Mutating a minibinder against a cyclic-phosphate processing Receiver domain

The starting design is a 92-residue minibinder that lays its first and fourth helices against a helix of its target, the Cyclic-phosphate processing Receiver domain-containing protein from the Microgenomates group.

Target sequence: MAIRKKIVLREGKLYIWLDDRWNDEASTDRRPPEGWMPVADFSELKSLVKRAMKKGVLLGGLSFDNDLGDGKKEGKDCAEWIVQNYPEWFLGDEILKVHSDNSSARPLIEGHFNDVIDERKHNLMVEMKKMKQSGETLGY

Starting design: SNERRPAEEVARENRPLAVALYKRHGLNESDARDLADEFKRSLLEAAATGSGRQGARFKAAGGRVSDDEFIEAAASFVLRNSRLIERLKAAQ

The two are predicted to dock like this:
Amino acid sequence: MAIRKKIVLREGKLYIWLDDRWNDEASTDRRPPEGWMPVADFSELKSLVKRAMKKGVLLGGLSFDNDLGDGKKEGKDCAEWIVQNYPEWFLGDEILKVHSDNSSARPLIEGHFNDVIDERKHNLMVEMKKMKQSGETLGY
Amino acid sequence: SNERRPAEEVARENRPLAVALYKRHGLNESDARDLADEFKRSLLEAAATGSGRQGARFKAAGGRVSDDEFIEAAASFVLRNSRLIERLKAAQ
Repeated sequence: MAIRKKIVLREGKLYIWLDDRWNDEASTDRRPPEGWMPVADFSELKSLVKRAMKKGVLLGGLSFDNDLGDGKKEGKDCAEWIVQNYPEWFLGDEILKVHSDNSSARPLIEGHFNDVIDERKHNLMVEMKKMKQSGETLGY
Repeated sequence: SNERRPAEEVARENRPLAVALYKRHGLNESDARDLADEFKRSLLEAAATGSGRQGARFKAAGGRVSDDEFIEAAASFVLRNSRLIERLKAAQ
């Protein structure tokens, strides 16, 4: 039987800090802010997210680094995975940040986060425009 | 047309659209009307005070919004209130 980390919530929401050096004694600037749950890699992220979704936990924020160590999926791959598999988790009021020094990876991670919010908002706007222009007939 | 008009006018004219949207998301007539009125109040406050990103734009435009801007604000409001909408549906 595995002992799993308890999900820690801040004001009823989950805040995730993705950083392979979050527990490194020499990297005090890499530690999560108070109330943010650290995960070190893609495997830990997947486990935490799947448990949170099963429990109906709301997302409060994500803050991703990109470089997660040799041979590991990067933060940009993690961002892609979460928005592709759990787009409904993104409600538009979350804190979505990148804390990477990697100037080429930052826009990719930010892009995934912005795109999922924009797509959900866009779909609603298209629906509303259709409703305004012609009213929807209940078809069979 | 996408012409900006006073936010109260645009919200009044488009209130049936907001009510219809909430009913389509599963709310009964009463709750859909209440939520549409809460959205209207939130939009007018943002336009008057400049609160939030959209509010700053609306206040800079003299408290005026276009139909497209109303629709964008309404979509954002649905996303921000998805949990409330699910709770209201469950109570029906």

All structures here are computed models, and the binding outcomes are predictions drawn from them, not measurements.

Binder Leu17, Leu21, Ile71, Ala74, Ala75, Val78 and Leu79 cover a hydrophobic strip formed by target Leu124, Met125, Met128 and Met131. Around it, binder Arg24 pairs with target Glu127 and Glu136, while binder Asp67, Asp68 and Glu72 pair with target Lys132, Lys129 and Lys121, respectively. Each mutant is made from, and compared with, the best binder so far, called the parent sequence.

1. Q: What does Lys23Met do to complex formation? A: It is predicted to leave complex formation about the same. The helix 1 lysine has no steady partner, whereas methionine lies against target Tyr140, as binder Val19 and Glu29 now do. A nonpolar chain suits an aromatic ring, but brings no clear benefit here and is not kept.

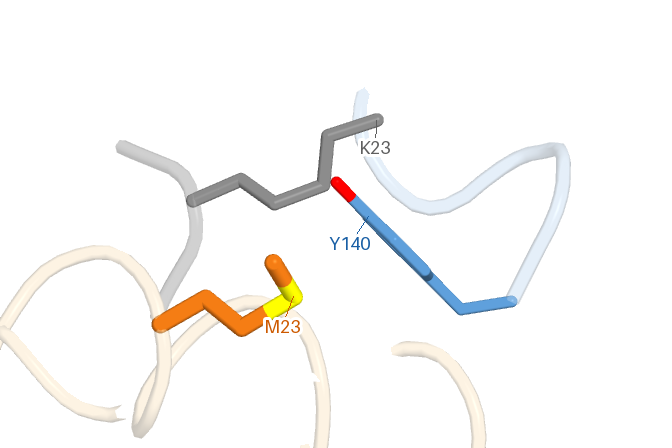
Lys23Met beside target Tyr140, with the old side chain gray, the new one orange and the target's residues blue. Each close-up shows one of several predicted models, with close polar atoms joined by dashes; the discussion ignores those that don't recur across predictions.

2. Q: Does Ser82Phe damage binding? A: It doesn't; predicted binding is stable. On helix 4, serine only grazes target Leu91, while phenylalanine rests against target Glu88, a charged residue that probably offers the ring little. The parent sequence stays.

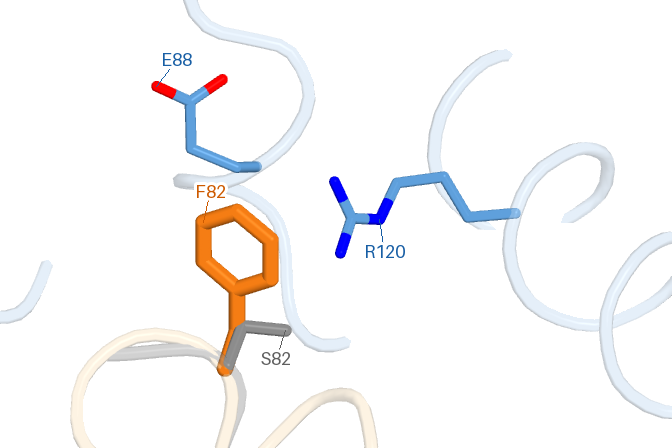
Ser82Phe near target Glu88 and Arg120, with the old binder laid onto the new pose.

3. Q: Would the Ala75Thr mutant bind less or more avidly than the parent sequence? A: Far less avidly, by prediction. Alanine sits against target Leu124 in the middle of the interface, and with threonine the binder cannot be placed reliably. There may be no room for a larger side chain.

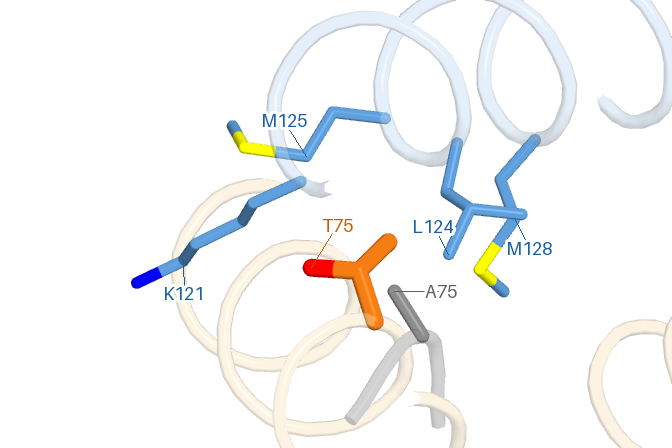
Ala75Thr among target Lys121, Leu124, Met125 and Met128.

4. Q: Asp68Ser: good idea or bad idea for binding? A: Neither, really; computed binding holds steady. The salt bridge to target Lys129 goes and serine finds no lasting partner, while binder Val19 gains contact with target Tyr140. The bridge appears dispensable, though the parent sequence retains it.

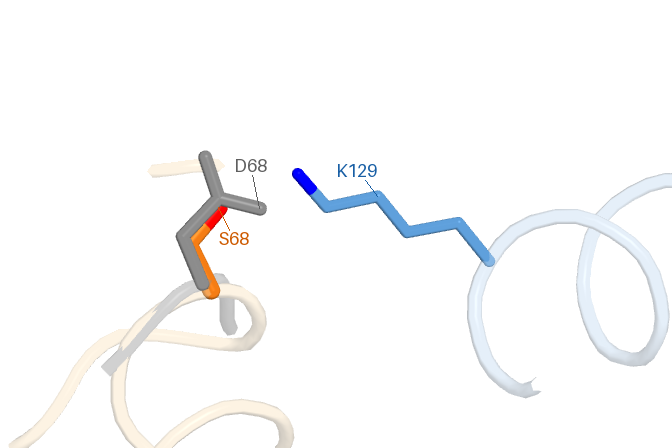
Asp68Ser beside target Lys129.

5. Q: Does the mutant with Ala18Val and Ser82Phe lose affinity? A: No, it is predicted to gain affinity, and it becomes the parent sequence. Valine brushes target Met128, where alanine has no steady contact. Phenylalanine meets target Glu88 and Leu91, and binder Leu21 and His25 gain contact with target Glu127, the latter by a hydrogen bond. Since Ser82Phe alone is neutral, valine seems to matter, by itself or together with the ring.

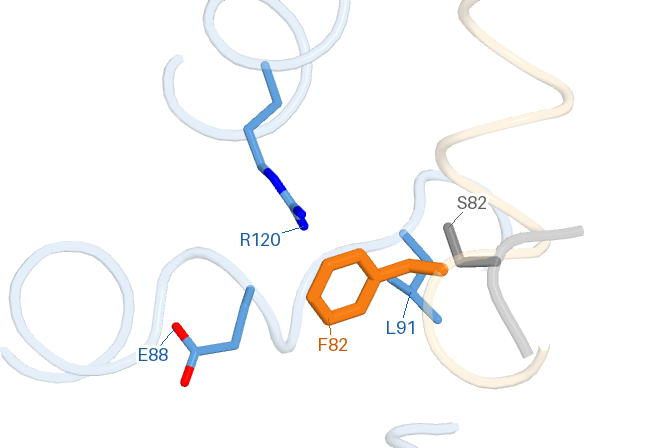
Ser82Phe near target Glu88, Leu91 and Arg120.

6. Q: Is the Arg83Trp mutant expected to keep, gain or lose binding? A: It is expected to gain binding, and the mutation is carried forward. Both side chains reach from helix 4 to Leu58 in a target loop, so the contacts alone do not explain the gain. An uncharged ring plausibly suits that leucine better than arginine does.

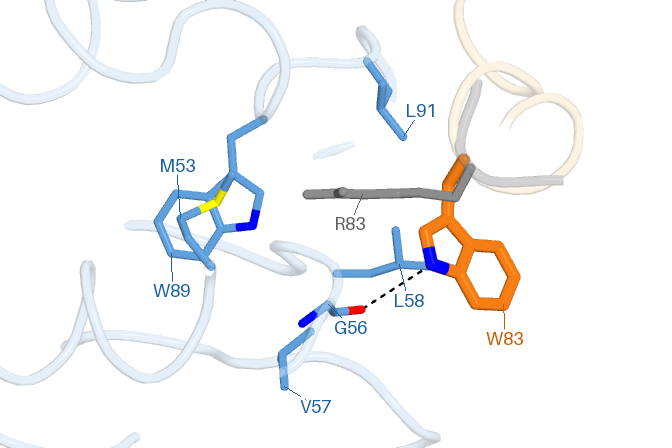
Arg83Trp near target Leu58, Trp89 and Leu91.

7. Q: What do Lys23Tyr and Arg80Phe together do to complex formation? A: It is predicted to be strongly disfavoured. Binder position 23 trades target Tyr140, which the lysine now touches, for Leu138, and binder Arg15 and Pro16 form new contacts with that same target tail. Binder position 80 stays against target Asp93 but loses its complementary charge. Either a rearranged tail or the lost charge could be responsible.

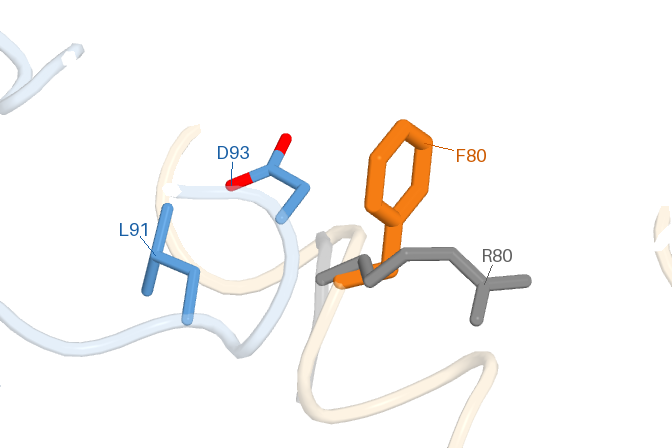
Arg80Phe beside target Leu91 and Asp93.

8. Q: Does Ile71His damage binding? A: It does; predicted binding suffers. Isoleucine nestles against target Met125 and Met128, which histidine only skims, and binder Asn14 and Leu17 lose hold of target Lys132. A polar ring seems a poor match for this greasy patch.

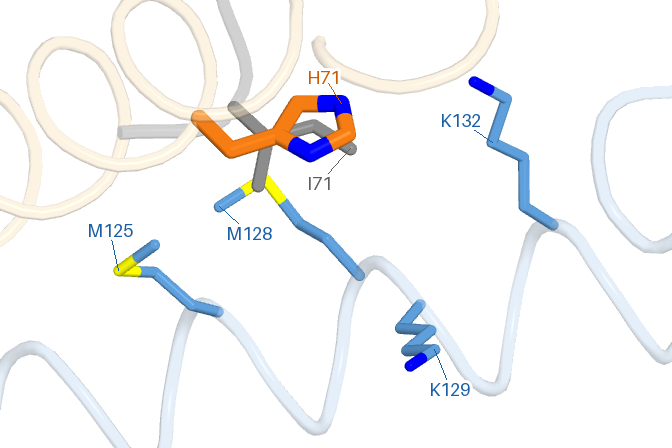
Ile71His among target Met125, Met128, Lys129 and Lys132.

9. Q: With Leu17Tyr and Arg24Tyr, would the mutant bind less or more avidly? A: Less avidly, as modelled. Binder position 17 keeps target Met131 and Lys132 but loses Met128 and Thr137. Binder Tyr24 cannot replace arginine's salt bridges to target Glu127 and Glu136, and binder His25 loses its hydrogen bond. Helix 1 gives up both nonpolar and polar contacts, so neither mutation can be singled out.

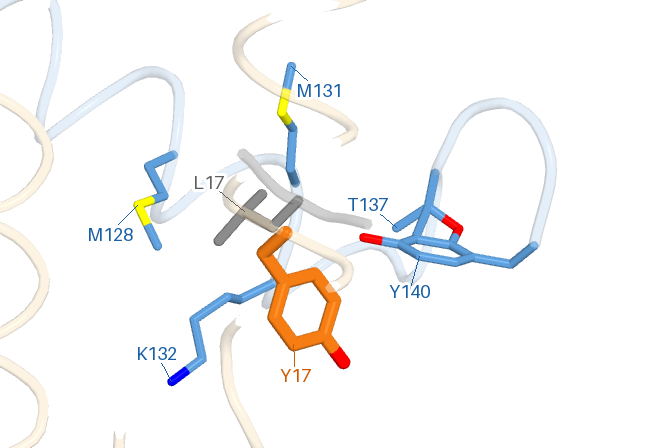
Leu17Tyr among target Met128, Met131, Lys132 and Thr137.

10. Q: Ile71Leu with Glu72Phe: good idea or bad idea? A: Bad idea; predicted binding drops. Both positions keep their methionine partners, while leucine adds target Lys129 and phenylalanine adds target Lys121. These added contacts do not explain the drop, which might reflect altered branching or the removal of an acid near lysines.

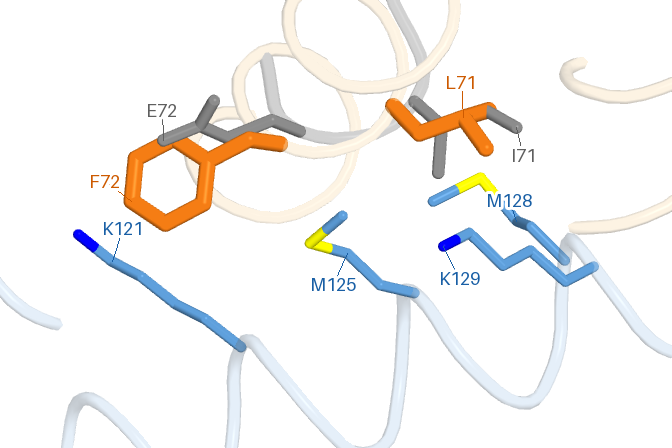
Ile71Leu and Glu72Phe against target Lys121, Met125, Met128 and Lys129.

11. Q: Does the mutant with Phe82Ser and Trp83Pro lose affinity? A: No, computed affinity is preserved, and the parent sequence stays. Serine gives up the ring's contact, now with target Leu124, but proline touches target Leu91 as well as Leu58, and binder Glu72 regains its salt bridge to target Lys121. Losses and gains may cancel.

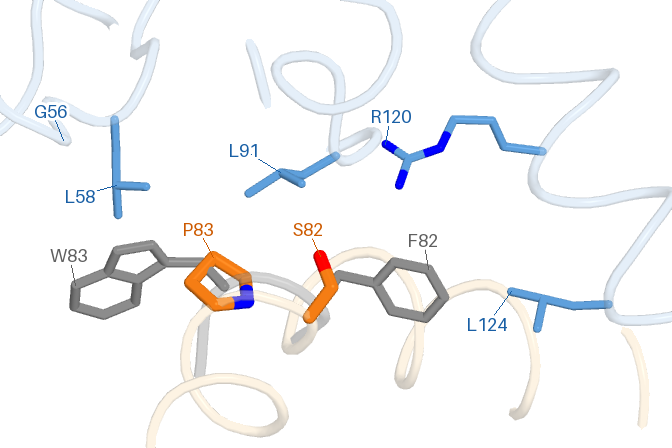
Phe82Ser and Trp83Pro near target Leu58, Leu91, Arg120 and Leu124.

12. Q: Should a mutant with Lys23Met and Trp83Pro keep, gain or lose binding? A: It is expected to gain binding, and both mutations enter the parent sequence. Methionine keeps lysine's contact with target Tyr140, while binder Val19 and Ala20 settle against target Tyr140 and Thr137, respectively. Proline again adds target Leu91 to Leu58, this time with binder Phe82 present. Better nonpolar packing at either site may contribute.

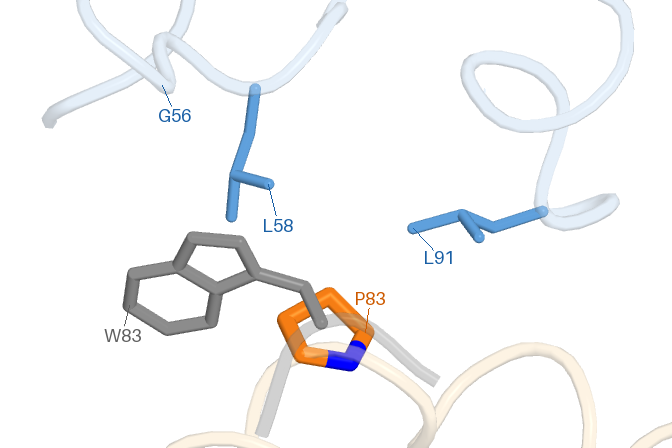
Trp83Pro beside target Gly56, Leu58 and Leu91.

13. Q: How do Asn14Gln and Glu72Ile affect complex formation? A: They are predicted to leave it essentially unaffected, and neither is kept. Glutamine loses asparagine's hydrogen bond to target Lys132, while isoleucine touches target Met125 as glutamate does. Neither that bond nor the acid looks essential, although new contacts from binder Ile71 and Leu79 may compensate.

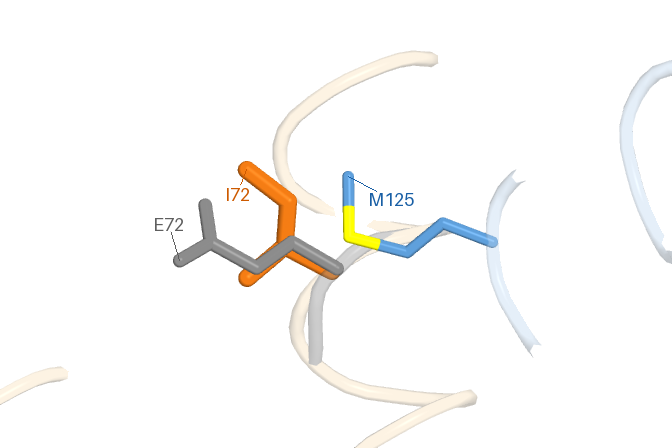
Glu72Ile beside target Met125.

14. Q: Do Leu21Val and Ala75Met damage binding? A: They do; predicted binding suffers badly. In the parent sequence, leucine spans target Glu127, Met128 and Met131, and alanine meets target Leu124. The mutant has no trustworthy placement. Crowding at binder position 75 would echo the threonine result, but the shorter valine could also hurt.

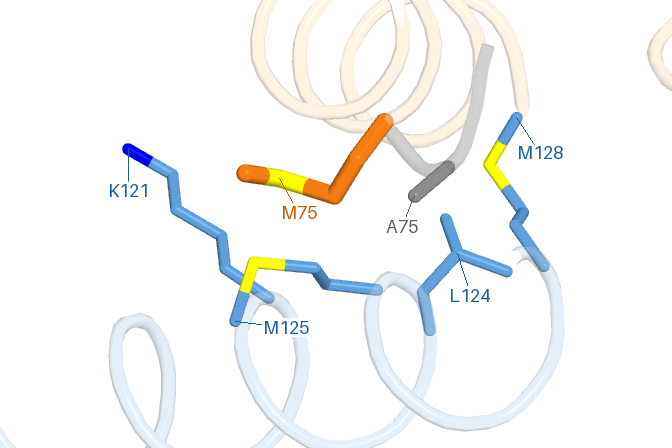
Ala75Met among target Lys121, Leu124, Met125 and Met128.

15. Q: Would Ile71Trp with Phe82Thr bind less or more avidly? A: Less avidly, by prediction. Tryptophan keeps target Met125 and Met128, but threonine loses the ring's contacts with target Arg120 and Leu124, and binder Asn14 loses its hydrogen bond. Excess bulk at one site or lost packing at the other could account for it.

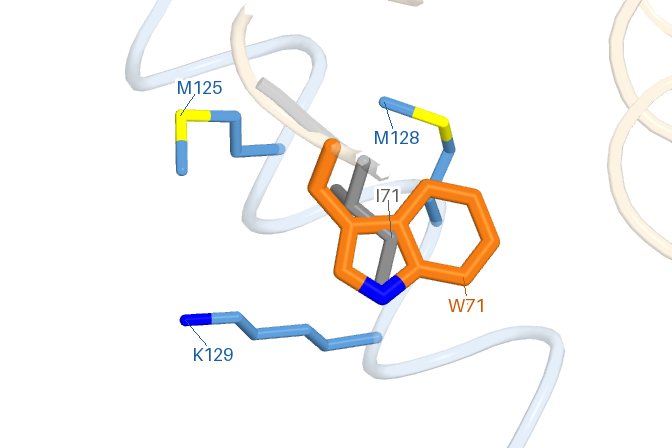
Ile71Trp against target Met125, Met128 and Lys129.

16. Q: Phe82Tyr: good idea or bad idea? A: Bad idea; modelled binding drops. Phenylalanine lies against target Arg120 and Leu124, whereas tyrosine merely grazes target Leu91. The only difference is a hydroxyl, which probably makes the ring too long or too polar for that seat.

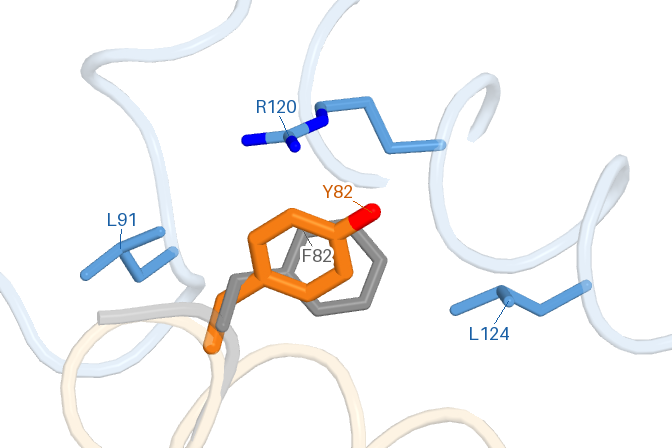
Phe82Tyr near target Leu91, Arg120 and Leu124.

17. Q: Does the mutant with Leu17Ile and Phe82Asp lose affinity? A: Yes, a loss is predicted. Isoleucine keeps target Met128 and Lys132 but misses Met131 and Thr137. Aspartate swaps the ring's packing for a salt bridge with target Arg120, which apparently cannot repay the contacts lost across the two sites.

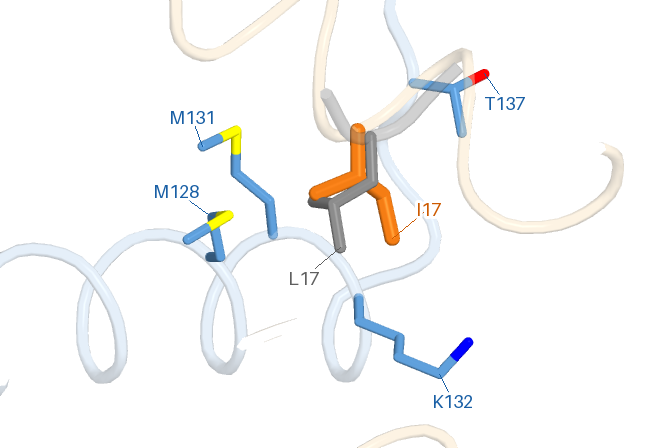
Leu17Ile among target Met128, Met131, Lys132 and Thr137.

18. Q: Should a mutant with Arg24Asn and Arg33Lys keep, gain or lose binding? A: It is expected to keep it, and the parent sequence stays. Asparagine loses the salt bridge to target Glu127 and hardly reaches Met131. On helix 2, lysine drops a faint contact with target Gly139 and Tyr140. These contacts seem expendable, though a new hydrogen bond from binder Arg53 to the backbone of target Gly92 may offset them.

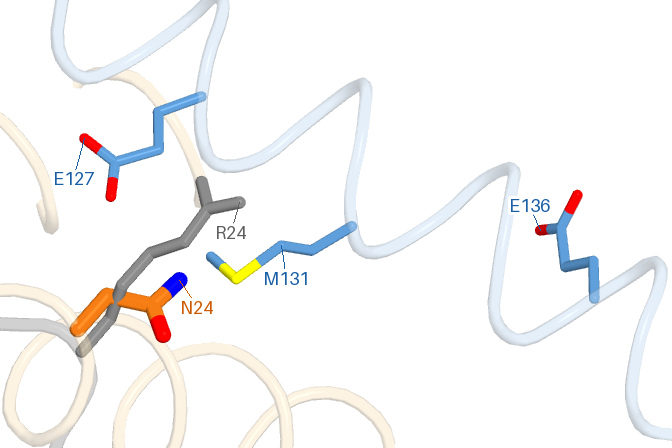
Arg24Asn near target Glu127, Met131 and Glu136.

19. Q: What do Asp68Gln and Ala75Phe do to complex formation? A: It is predicted to be strongly disfavoured. Glutamine trades the salt bridge with target Lys129 for contact with Met125. Phenylalanine still touches target Leu124, but the binder shifts, and its Asn14 and Leu21 lose contacts. As Asp68Ser is tolerated, bulk at binder position 75 is the likelier cause.

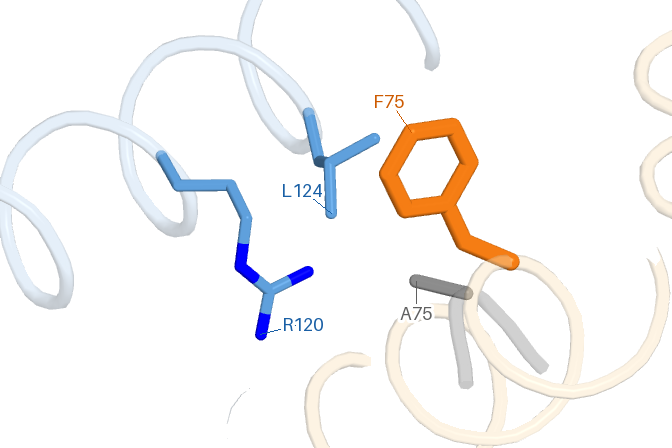
Ala75Phe near target Arg120 and Leu124, with the old binder laid onto the new pose.

The best design overall is mutant 12, which differs from the start by Ala18Val, Lys23Met, Ser82Phe and Arg83Pro. It is predicted to bind far better than the starting design, and its interface is modelled with confidence.

Final design: SNERRPAEEVARENRPLVVALYMRHGLNESDARDLADEFKRSLLEAAATGSGRQGARFKAAGGRVSDDEFIEAAASFVLRNFPLIERLKAAQ

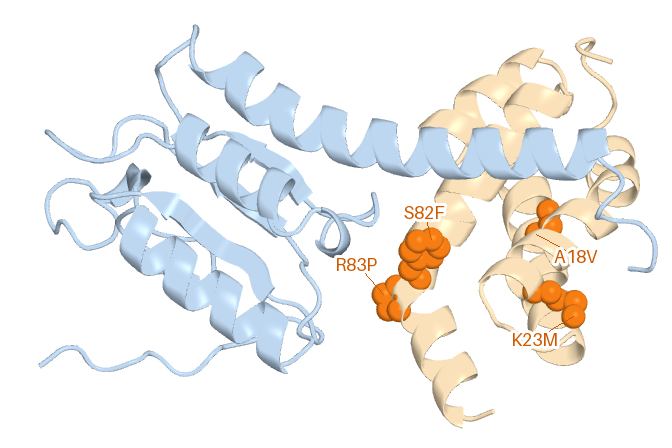
The final complex, with the target pale blue, the binder pale orange and side chains that differ from the start as orange spheres.

The predictions favour a close nonpolar fit along target Leu124, Met125, Met128 and Met131, carried by binder Leu17, Leu21 and Ile71, with a small alanine at position 75. Around that core they favour binder Val18 together with Phe82, and Met23 against target Tyr140 together with binder Pro83 against target Leu58 and Leu91. Tryptophan also outperforms arginine at binder position 83, suggesting that a nonpolar residue suits it. The polar contacts at binder positions 14, 24, 68 and 72 appear more negotiable.

Above all, the predictions argue against enlarging binder Ala75, since every mutant that does so fares far worse, as does the pairing of Lys23Tyr with Arg80Phe. They also disfavour histidine at binder position 71 and tyrosine at 82. Other replacements of binder Leu17 or Ile71 look risky, though that evidence comes only from paired mutations.